Substitutions in a minibinder against a DUF4304 domain-containing protein

The target is a DUF4304 domain-containing protein from Erysipelotrichales, or possibly one domain of it: MKKKMSEQERKALQVKLRDLEELYAAGYRFVARNQSGELRAYKRKPYKEINFWFSNGYGQGYAITIRHDMFDMLNWNDQEPAHIKKAIESIRMQLEGNE

The starting design is a helical minibinder of 85 residues: MSDREKFFALAEKIIEMVKKVNFDKEEVLKLARENKDLVEKVAKEADKKEKKYYKGALRAIDSAEPEDAETIYVYFKRIYLYFKQ

Computed backbone of the complex, before any changes:
Amino acid sequence: MKKKMSEQERKALQVKLRDLEELYAAGYRFVARNQSGELRAYKRKPYKEINFWFSNGYGQGYAITIRHDMFDMLNWNDQEPAHIKKAIESIRMQLEGNE
Amino acid sequence: MSDREKFFALAEKIIEMVKKVNFDKEEVLKLARENKDLVEKVAKEADKKEKKYYKGALRAIDSAEPEDAETIYVYFKRIYLYFKQ
């Protein structure tokens, strides 16, 4: 039996979903965590450089620091970035599956 | 030192700075911007294949974003690795 999601847990997921939808609307598509622990969203698929993920670009917010806890599961050992669209879809399914 | 040799010394310094996990992006930007005239001069004298990499670096130097320190590093490293002799 699935555990019923609390009101607090549901609200936290809804806030995260809103934040991710705003990032997606702004053109961000990928997320990765640098070796420093810094979490960033990227418009184009980044690759691992020496100690940070890099996506070709300059100015215009090609990468943006996002709050640390948006993707707790990501770390520097990852070989691929996370996809914002997939994260949105996953949260929507969680919210719907616990109705 | 020739301007080209001065550029490779600058690139080597920036490469070393970025090896630190929490390198100071503003310090990298400041160093690159302080040496913009050198980069432009070397770019003007470079052959066609090499020149496009300097132009990429110069666009990042002219940007206002802190993350452009990483872009400067990547282009300087590419020039350093591909064309230093």

The site consists mostly of loops. It includes the target stretch from Tyr47 to Tyr62, rich in aromatic side chains, along with target Gln35, Ser36 and the strand residue Arg40. The binder meets it with helix 4, the end of helix 3 and the region joining helices 1 and 2. All structures and binding effects here are inferred by computation, not observed in experiments. Each design is made from, and compared with, the best so far, called the incumbent.

The first design carries Phe23Arg, in the binder loop after helix 1, where the phenylalanine rests against target Phe52. It comes out behind in the prediction. The arginine makes a hydrogen bond to target Asn51 but gives up Phe52, and a polar contact is probably poor compensation for packing between two rings. The starting design remains the incumbent.

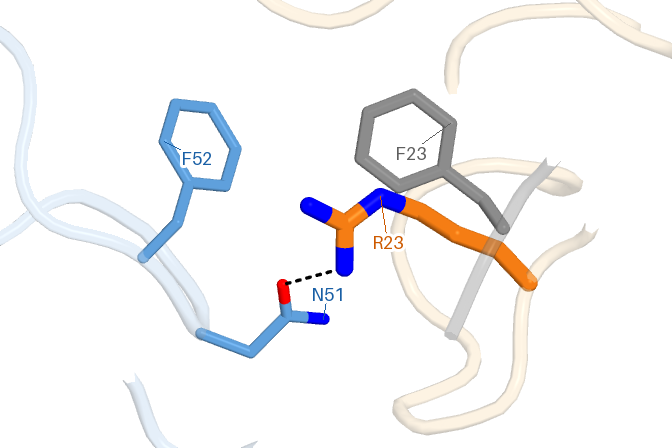
Binder Phe23Arg beside target Asn51 and Phe52, with the old side chain gray, the new one orange and target residues blue. Here and below, any dashes link polar atoms that lie close in one sampled model; the discussion ignores those that don't recur across predictions.

Glu67Met changes a residue in binder helix 4 that only grazes target Arg40, Ala63 and Thr65. The result is a predicted gain. Methionine lies against target Arg40, Tyr62 and Ala63, and its backbone forms a hydrogen bond to Tyr62. A flexible, nonpolar side chain seems to settle on this patch more readily than a carboxylate, which prefers water. This design becomes the incumbent.

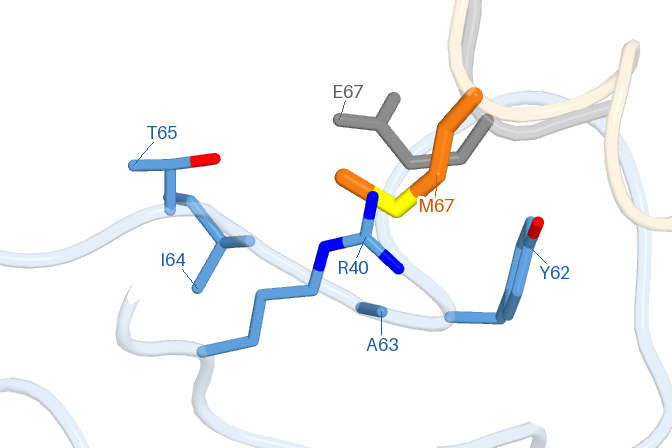
Binder Glu67Met with target Arg40 and Tyr62 through Thr65.

Val18Glu falls near the end of binder helix 1, where the valine's backbone forms a hydrogen bond to target Asn51. The predicted loss is large, and Val18 stays. The binder can no longer be placed on the target with confidence, so there are no new contacts to interpret. One possibility is that the charge disturbs the local packing that positions this backbone.

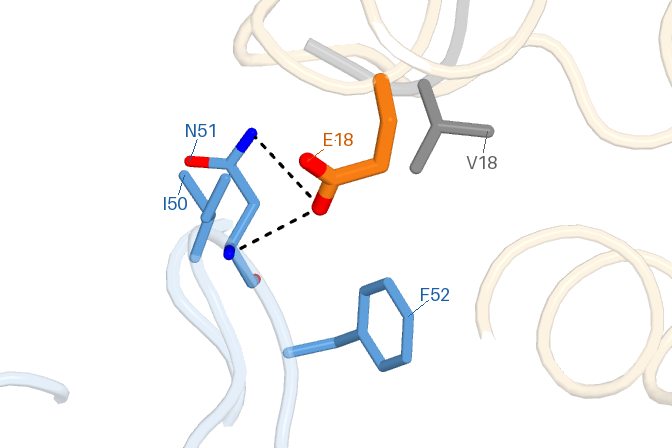
Binder Val18Glu near target Ile50, Asn51 and Phe52.

In binder helix 3, Arg59Gln replaces an arginine that leans on target Tyr58. The design comes out about level in the prediction and is not carried forward. Glutamine leans on the same ring, which suggests that the contact in this incumbent depends little on a positive charge.

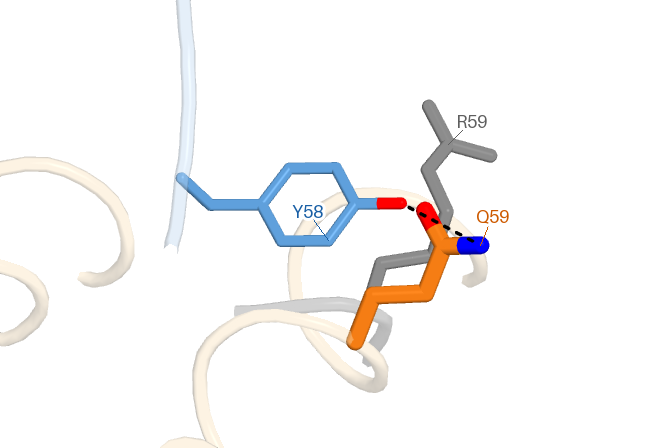
Binder Arg59Gln beside target Tyr58.

Lys77Glu reverses a charge in binder helix 4, where the lysine forms a salt bridge with target Glu49. This design comes out far behind in the prediction, and Lys77 is retained. Two negative groups now sit close together. The hydrogen bonds from binder Tyr73 to target Glu49 and from binder Arg78 to target Asn56 also disappear, so the loss of the ion pair, compounded by repulsion, probably unsettles neighboring contacts.

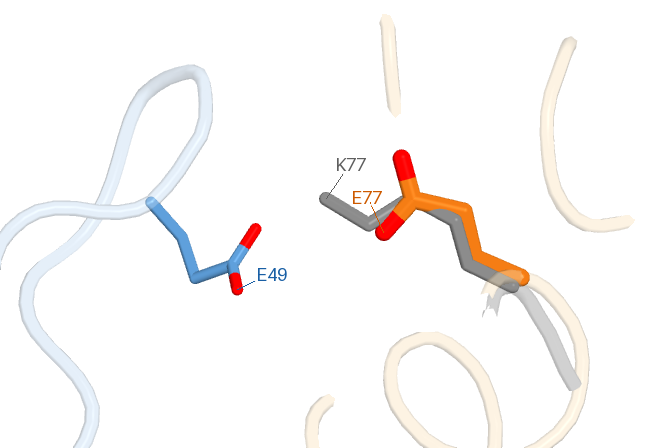
Binder Lys77Glu opposite target Glu49.

Tyr73Phe removes a hydroxyl from binder helix 4. The tyrosine makes a hydrogen bond to target Glu49 and sits against target Ile50 and Phe52. The prediction is essentially unchanged, so the incumbent keeps Tyr73. Phenylalanine preserves the packing without the hydrogen bond, while binder Ala60, Thr71 and Tyr75 pick up contacts with target Tyr58. Either the hydroxyl contributes little or those contacts offset its removal.

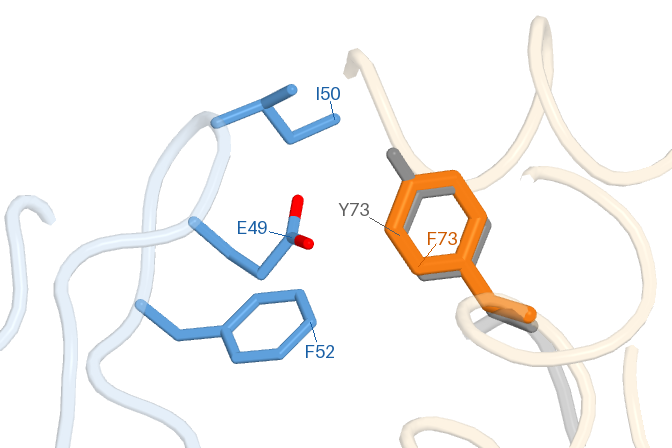
Binder Tyr73Phe with target Glu49, Ile50 and Phe52.

Glu70Ile, also in binder helix 4, replaces a glutamate that forms a salt bridge with target Arg40 and touches target Phe52. A large predicted loss follows, and the substitution is dropped. No reliable bound arrangement emerges. Isoleucine cannot pair with the arginine, a plausible cause, although the uncertain structure cannot confirm it.

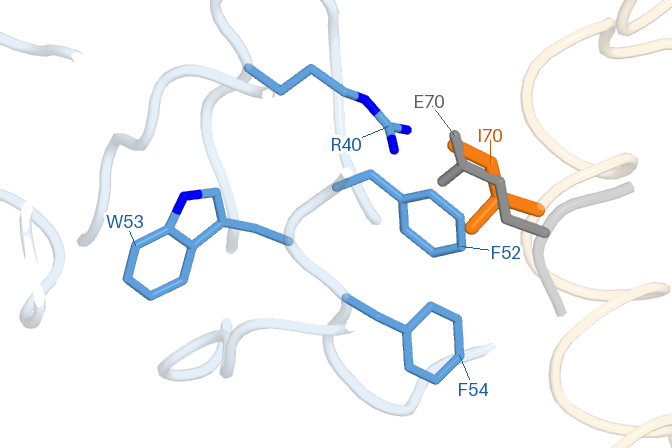
Binder Glu70Ile with target Arg40, Phe52, Trp53 and Phe54.

Gly56Ile adds a side chain in binder helix 3, at a position with no consistent target contact. It comes out ahead in the prediction. The isoleucine reaches target Tyr58, which also gains a hydrogen bond from binder Arg59 and packing from binder Thr71, while binder Tyr75 meets target Phe54. The added nonpolar bulk likely helps enclose the tyrosine ring, and replacing glycine may also steady the helix. The incumbent now carries Glu67Met + Gly56Ile.

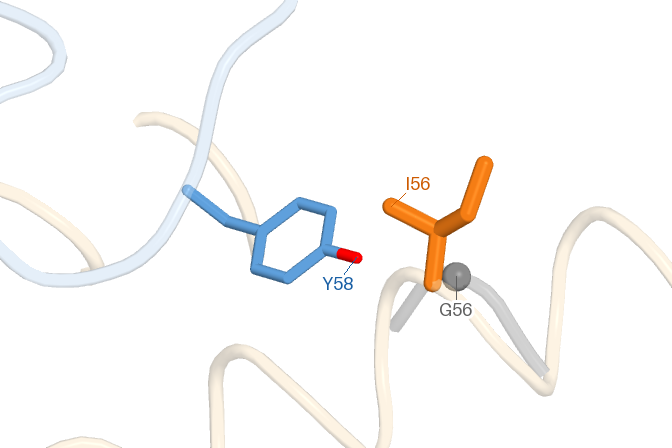
Binder Gly56Ile beside target Tyr58.

Glu70Pro returns to the binder glutamate that pairs with target Arg40 and rests on target Phe52. The design falls far behind in the prediction and is set aside. Proline touches target Phe52 and Phe54, but the salt bridge is gone, as are the hydrogen bonds from binder Arg59 to target Tyr58 and from the binder Met67 backbone to target Tyr62. As with isoleucine, the missing charge is a likely cause, and proline may distort the helix too.

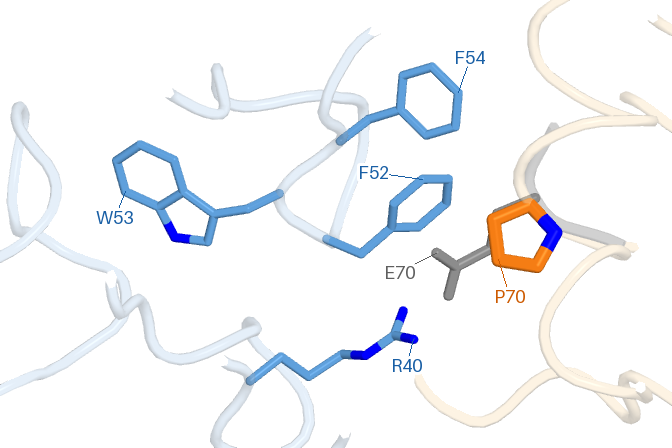
Binder Glu70Pro among target Arg40, Phe52, Trp53 and Phe54.

Lys13Glu reverses a charge in binder helix 1, where the lysine makes no lasting contact with the target. There is no appreciable predicted change, and Lys13 stays. The glutamate makes no lasting contact either, consistent with a position outside the interface.

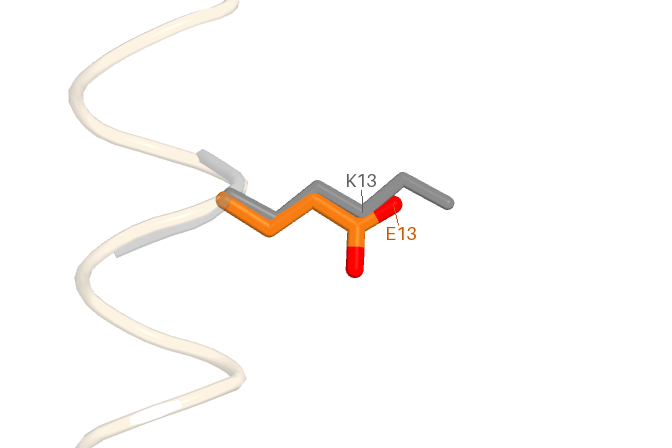
Binder Lys13Glu, with no target residue close enough to be drawn.

Met67Glu restores the starting residue in binder helix 4, now with Ile56 present. The methionine covers target Arg40, Tyr62 and Ala63, with a backbone hydrogen bond to Tyr62. The reversion is a predicted loss, so Met67 stays. Glutamate keeps the Tyr62 contacts but leaves the other residues and brings its charge near target Glu38. Since the backbone bond survives, methionine's advantage probably lies in its broader packing and lack of charge.

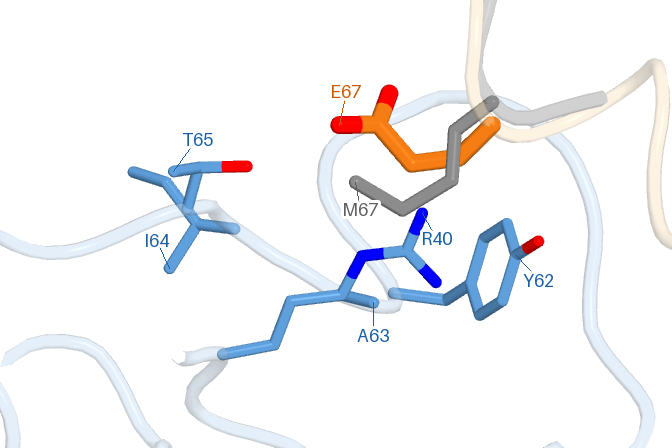
Binder Met67Glu with target Arg40 and Tyr62 through Thr65.

Phe23Arg comes up again, this time on the incumbent carrying Ile56 and Met67, and again removes the binder ring that touches target Phe52. Here the predicted loss is large, and Phe23 is kept. Arginine touches and hydrogen-bonds to target Asn51, but binder Val21 leaves target Gln35 and Ser36, and binder Arg59 loses its hydrogen bond to target Tyr58. This wider disruption may explain why the same substitution costs more than before.

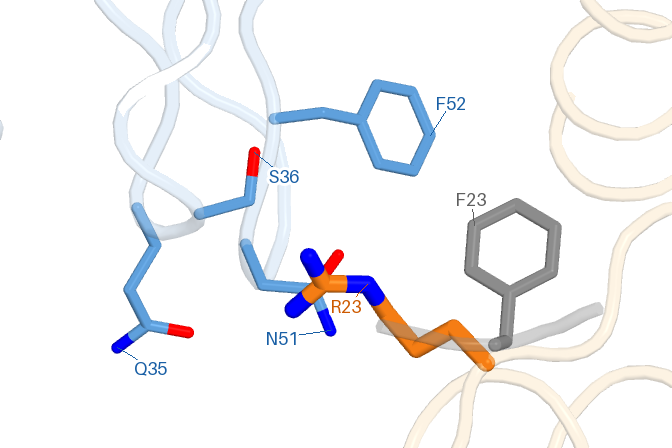
Binder Phe23Arg with target Gln35, Ser36, Asn51 and Phe52.

Lys77Tyr puts a neutral ring in place of the binder lysine that pairs with target Glu49. The design lands far behind in the prediction, leaving the incumbent as it was. Tyrosine finds no consistent partner on the target. Elsewhere, binder Met67 trades target Tyr62 for Ile64, and binder Asp68 comes away from target Tyr58. Because both a neutral and an acidic replacement fare badly, the missing salt bridge looks like the common cause, with or without repulsion.

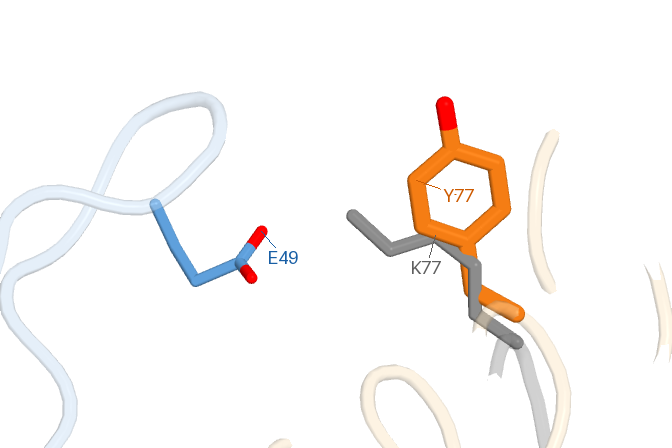
Binder Lys77Tyr opposite target Glu49.

Val21Leu lengthens a binder loop residue that nestles against target Gln35 and Ser36. It comes out behind in the prediction and is not adopted. Leucine keeps those partners and also reaches target Asn51, so the contacts do not explain the loss. The more compact valine may simply suit the loop's shape better.

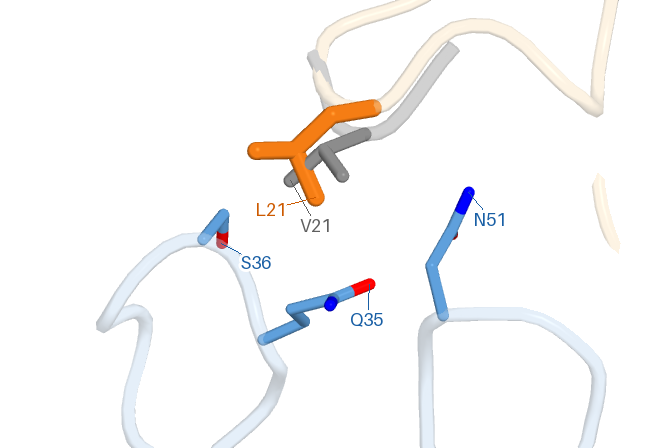
Binder Val21Leu beside target Gln35, Ser36 and Asn51.

Tyr73Trp enlarges the ring in binder helix 4 that hydrogen-bonds to target Glu49 and lies against Glu49, Ile50 and Phe52. The outcome is a large predicted loss, and Tyr73 remains. Tryptophan touches the same target residues without the hydrogen bond. Phenylalanine also lacks that bond yet comes out level on an earlier incumbent, so the size or shape of the fused ring is the likelier problem.

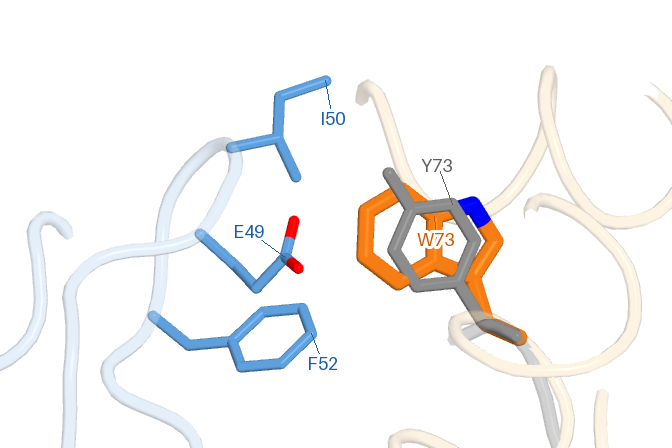
Binder Tyr73Trp with target Glu49, Ile50 and Phe52.

Farther along binder helix 4, Arg78Met replaces an arginine that makes hydrogen bonds to target Tyr47 and Asn56. This design comes out behind in the prediction, so the arginine is kept. Methionine merely brushes Tyr47, and binder Ile56 and Thr71 lose touch with target Tyr58. This edge of the site appears to call for hydrogen-bond donors, which a nonpolar side chain cannot supply.

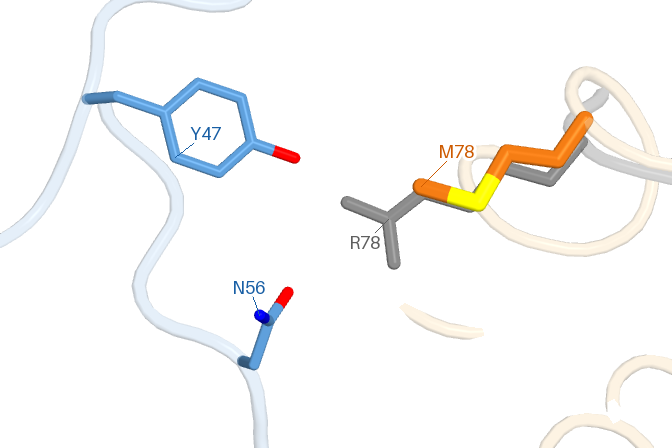
Binder Arg78Met near target Tyr47 and Asn56.

Glu70Gln keeps roughly the shape of the binder glutamate that pairs with target Arg40 and touches target Phe52, while removing its charge. The prediction shows a large loss, and Glu70 stays. Glutamine still rests on Phe52 and even hydrogen-bonds to Arg40, though binder Glu65 leaves target Gly59 and the binder Met67 backbone loses its bond to target Tyr62. Of the substitutions at this position, this one points most directly to the charge itself: a neutral hydrogen bond apparently cannot stand in for the ion pair.

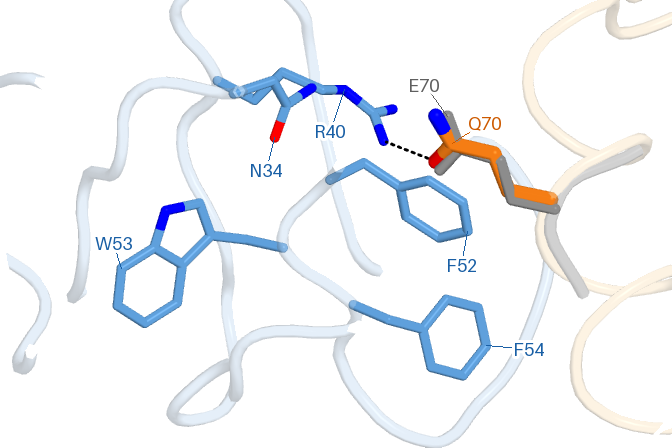
Binder Glu70Gln with target Asn34, Arg40, Phe52, Trp53 and Phe54.

Val74Trp changes a residue in binder helix 4 that sits among target Glu49, Phe52 and Phe54. It comes out far behind in the prediction and is discarded. Tryptophan keeps Glu49 and Phe54 but not Phe52, which now meets binder Val18. Binder Met67 shifts from target Tyr62 to Ile64, and binder Glu65 leaves target Gly59. These scattered changes suggest that the ring is too big for the space and pushes the binder out of position.

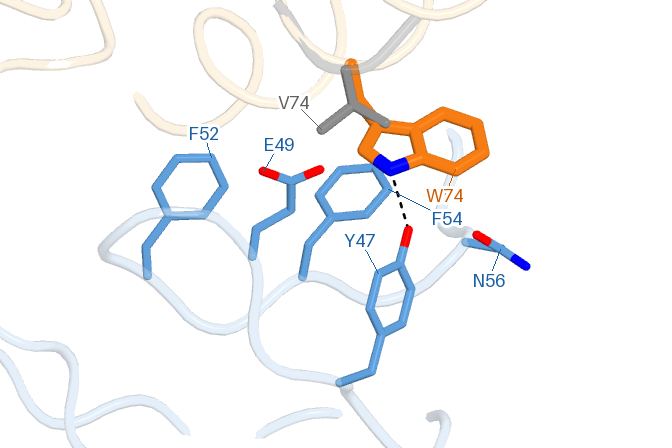
Binder Val74Trp among target Tyr47, Glu49, Phe52, Phe54 and Asn56.

Val74Ala shortens the same binder valine, in contact with target Glu49, Phe52 and Phe54. The result is a predicted loss, milder than with tryptophan, and Val74 is retained. Alanine reaches only Phe54, while binder Ile56 and Thr71 come away from target Tyr58. It probably underfills the space that tryptophan overfills.

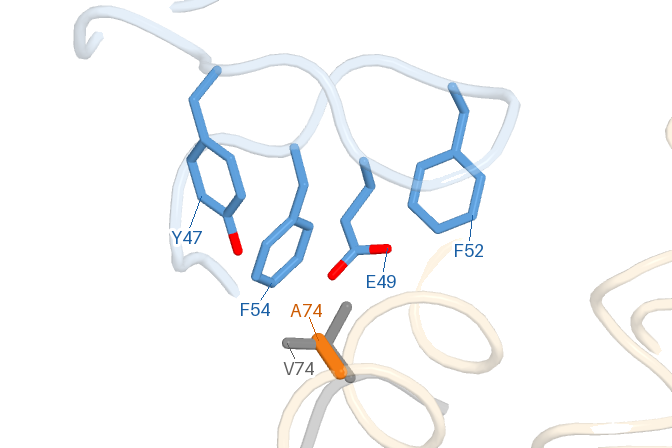
Binder Val74Ala among target Tyr47, Glu49, Phe52 and Phe54.

The best design overall carries Gly56Ile + Glu67Met. It comes out far ahead of the starting design in the prediction, and its interface is modelled with confidence. Its sequence is: MSDREKFFALAEKIIEMVKKVNFDKEEVLKLARENKDLVEKVAKEADKKEKKYYKIALRAIDSAEPMDAETIYVYFKRIYLYFKQ

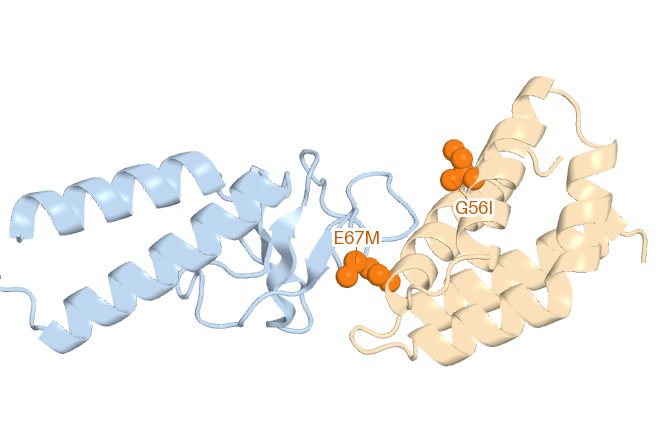
The whole final complex, with the target pale blue, the binder pale orange and the side chains from Gly56Ile + Glu67Met as orange spheres.

The predictions favor a binder whose helix 4 presents a nonpolar center between opposite charges. Binder position 70 needs a negative charge facing target Arg40, and position 77 a positive one facing target Glu49. Between them, a medium-sized nonpolar residue such as valine at 74 fits against target Phe52 and Phe54, and position 73 takes a single aromatic ring, either tyrosine or phenylalanine. At binder position 78, arginine is favored over methionine, probably for its hydrogen bonds to target Tyr47 and Asn56.

Around that center, the predicted gains come from nonpolar side chains: isoleucine at binder position 56 against target Tyr58, and methionine at 67 across target Arg40, Tyr62 and Ala63. The predictions also favor keeping binder Phe23 on target Phe52, with valines at 18 and 21, whereas positions 13 and 59 tolerate the one substitution tried at each. They argue against removing either salt bridge, placing tryptophan at 73 or 74, shrinking 74 to alanine, lengthening 21 to leucine, or putting glutamate at 18 or 67 or arginine at 23.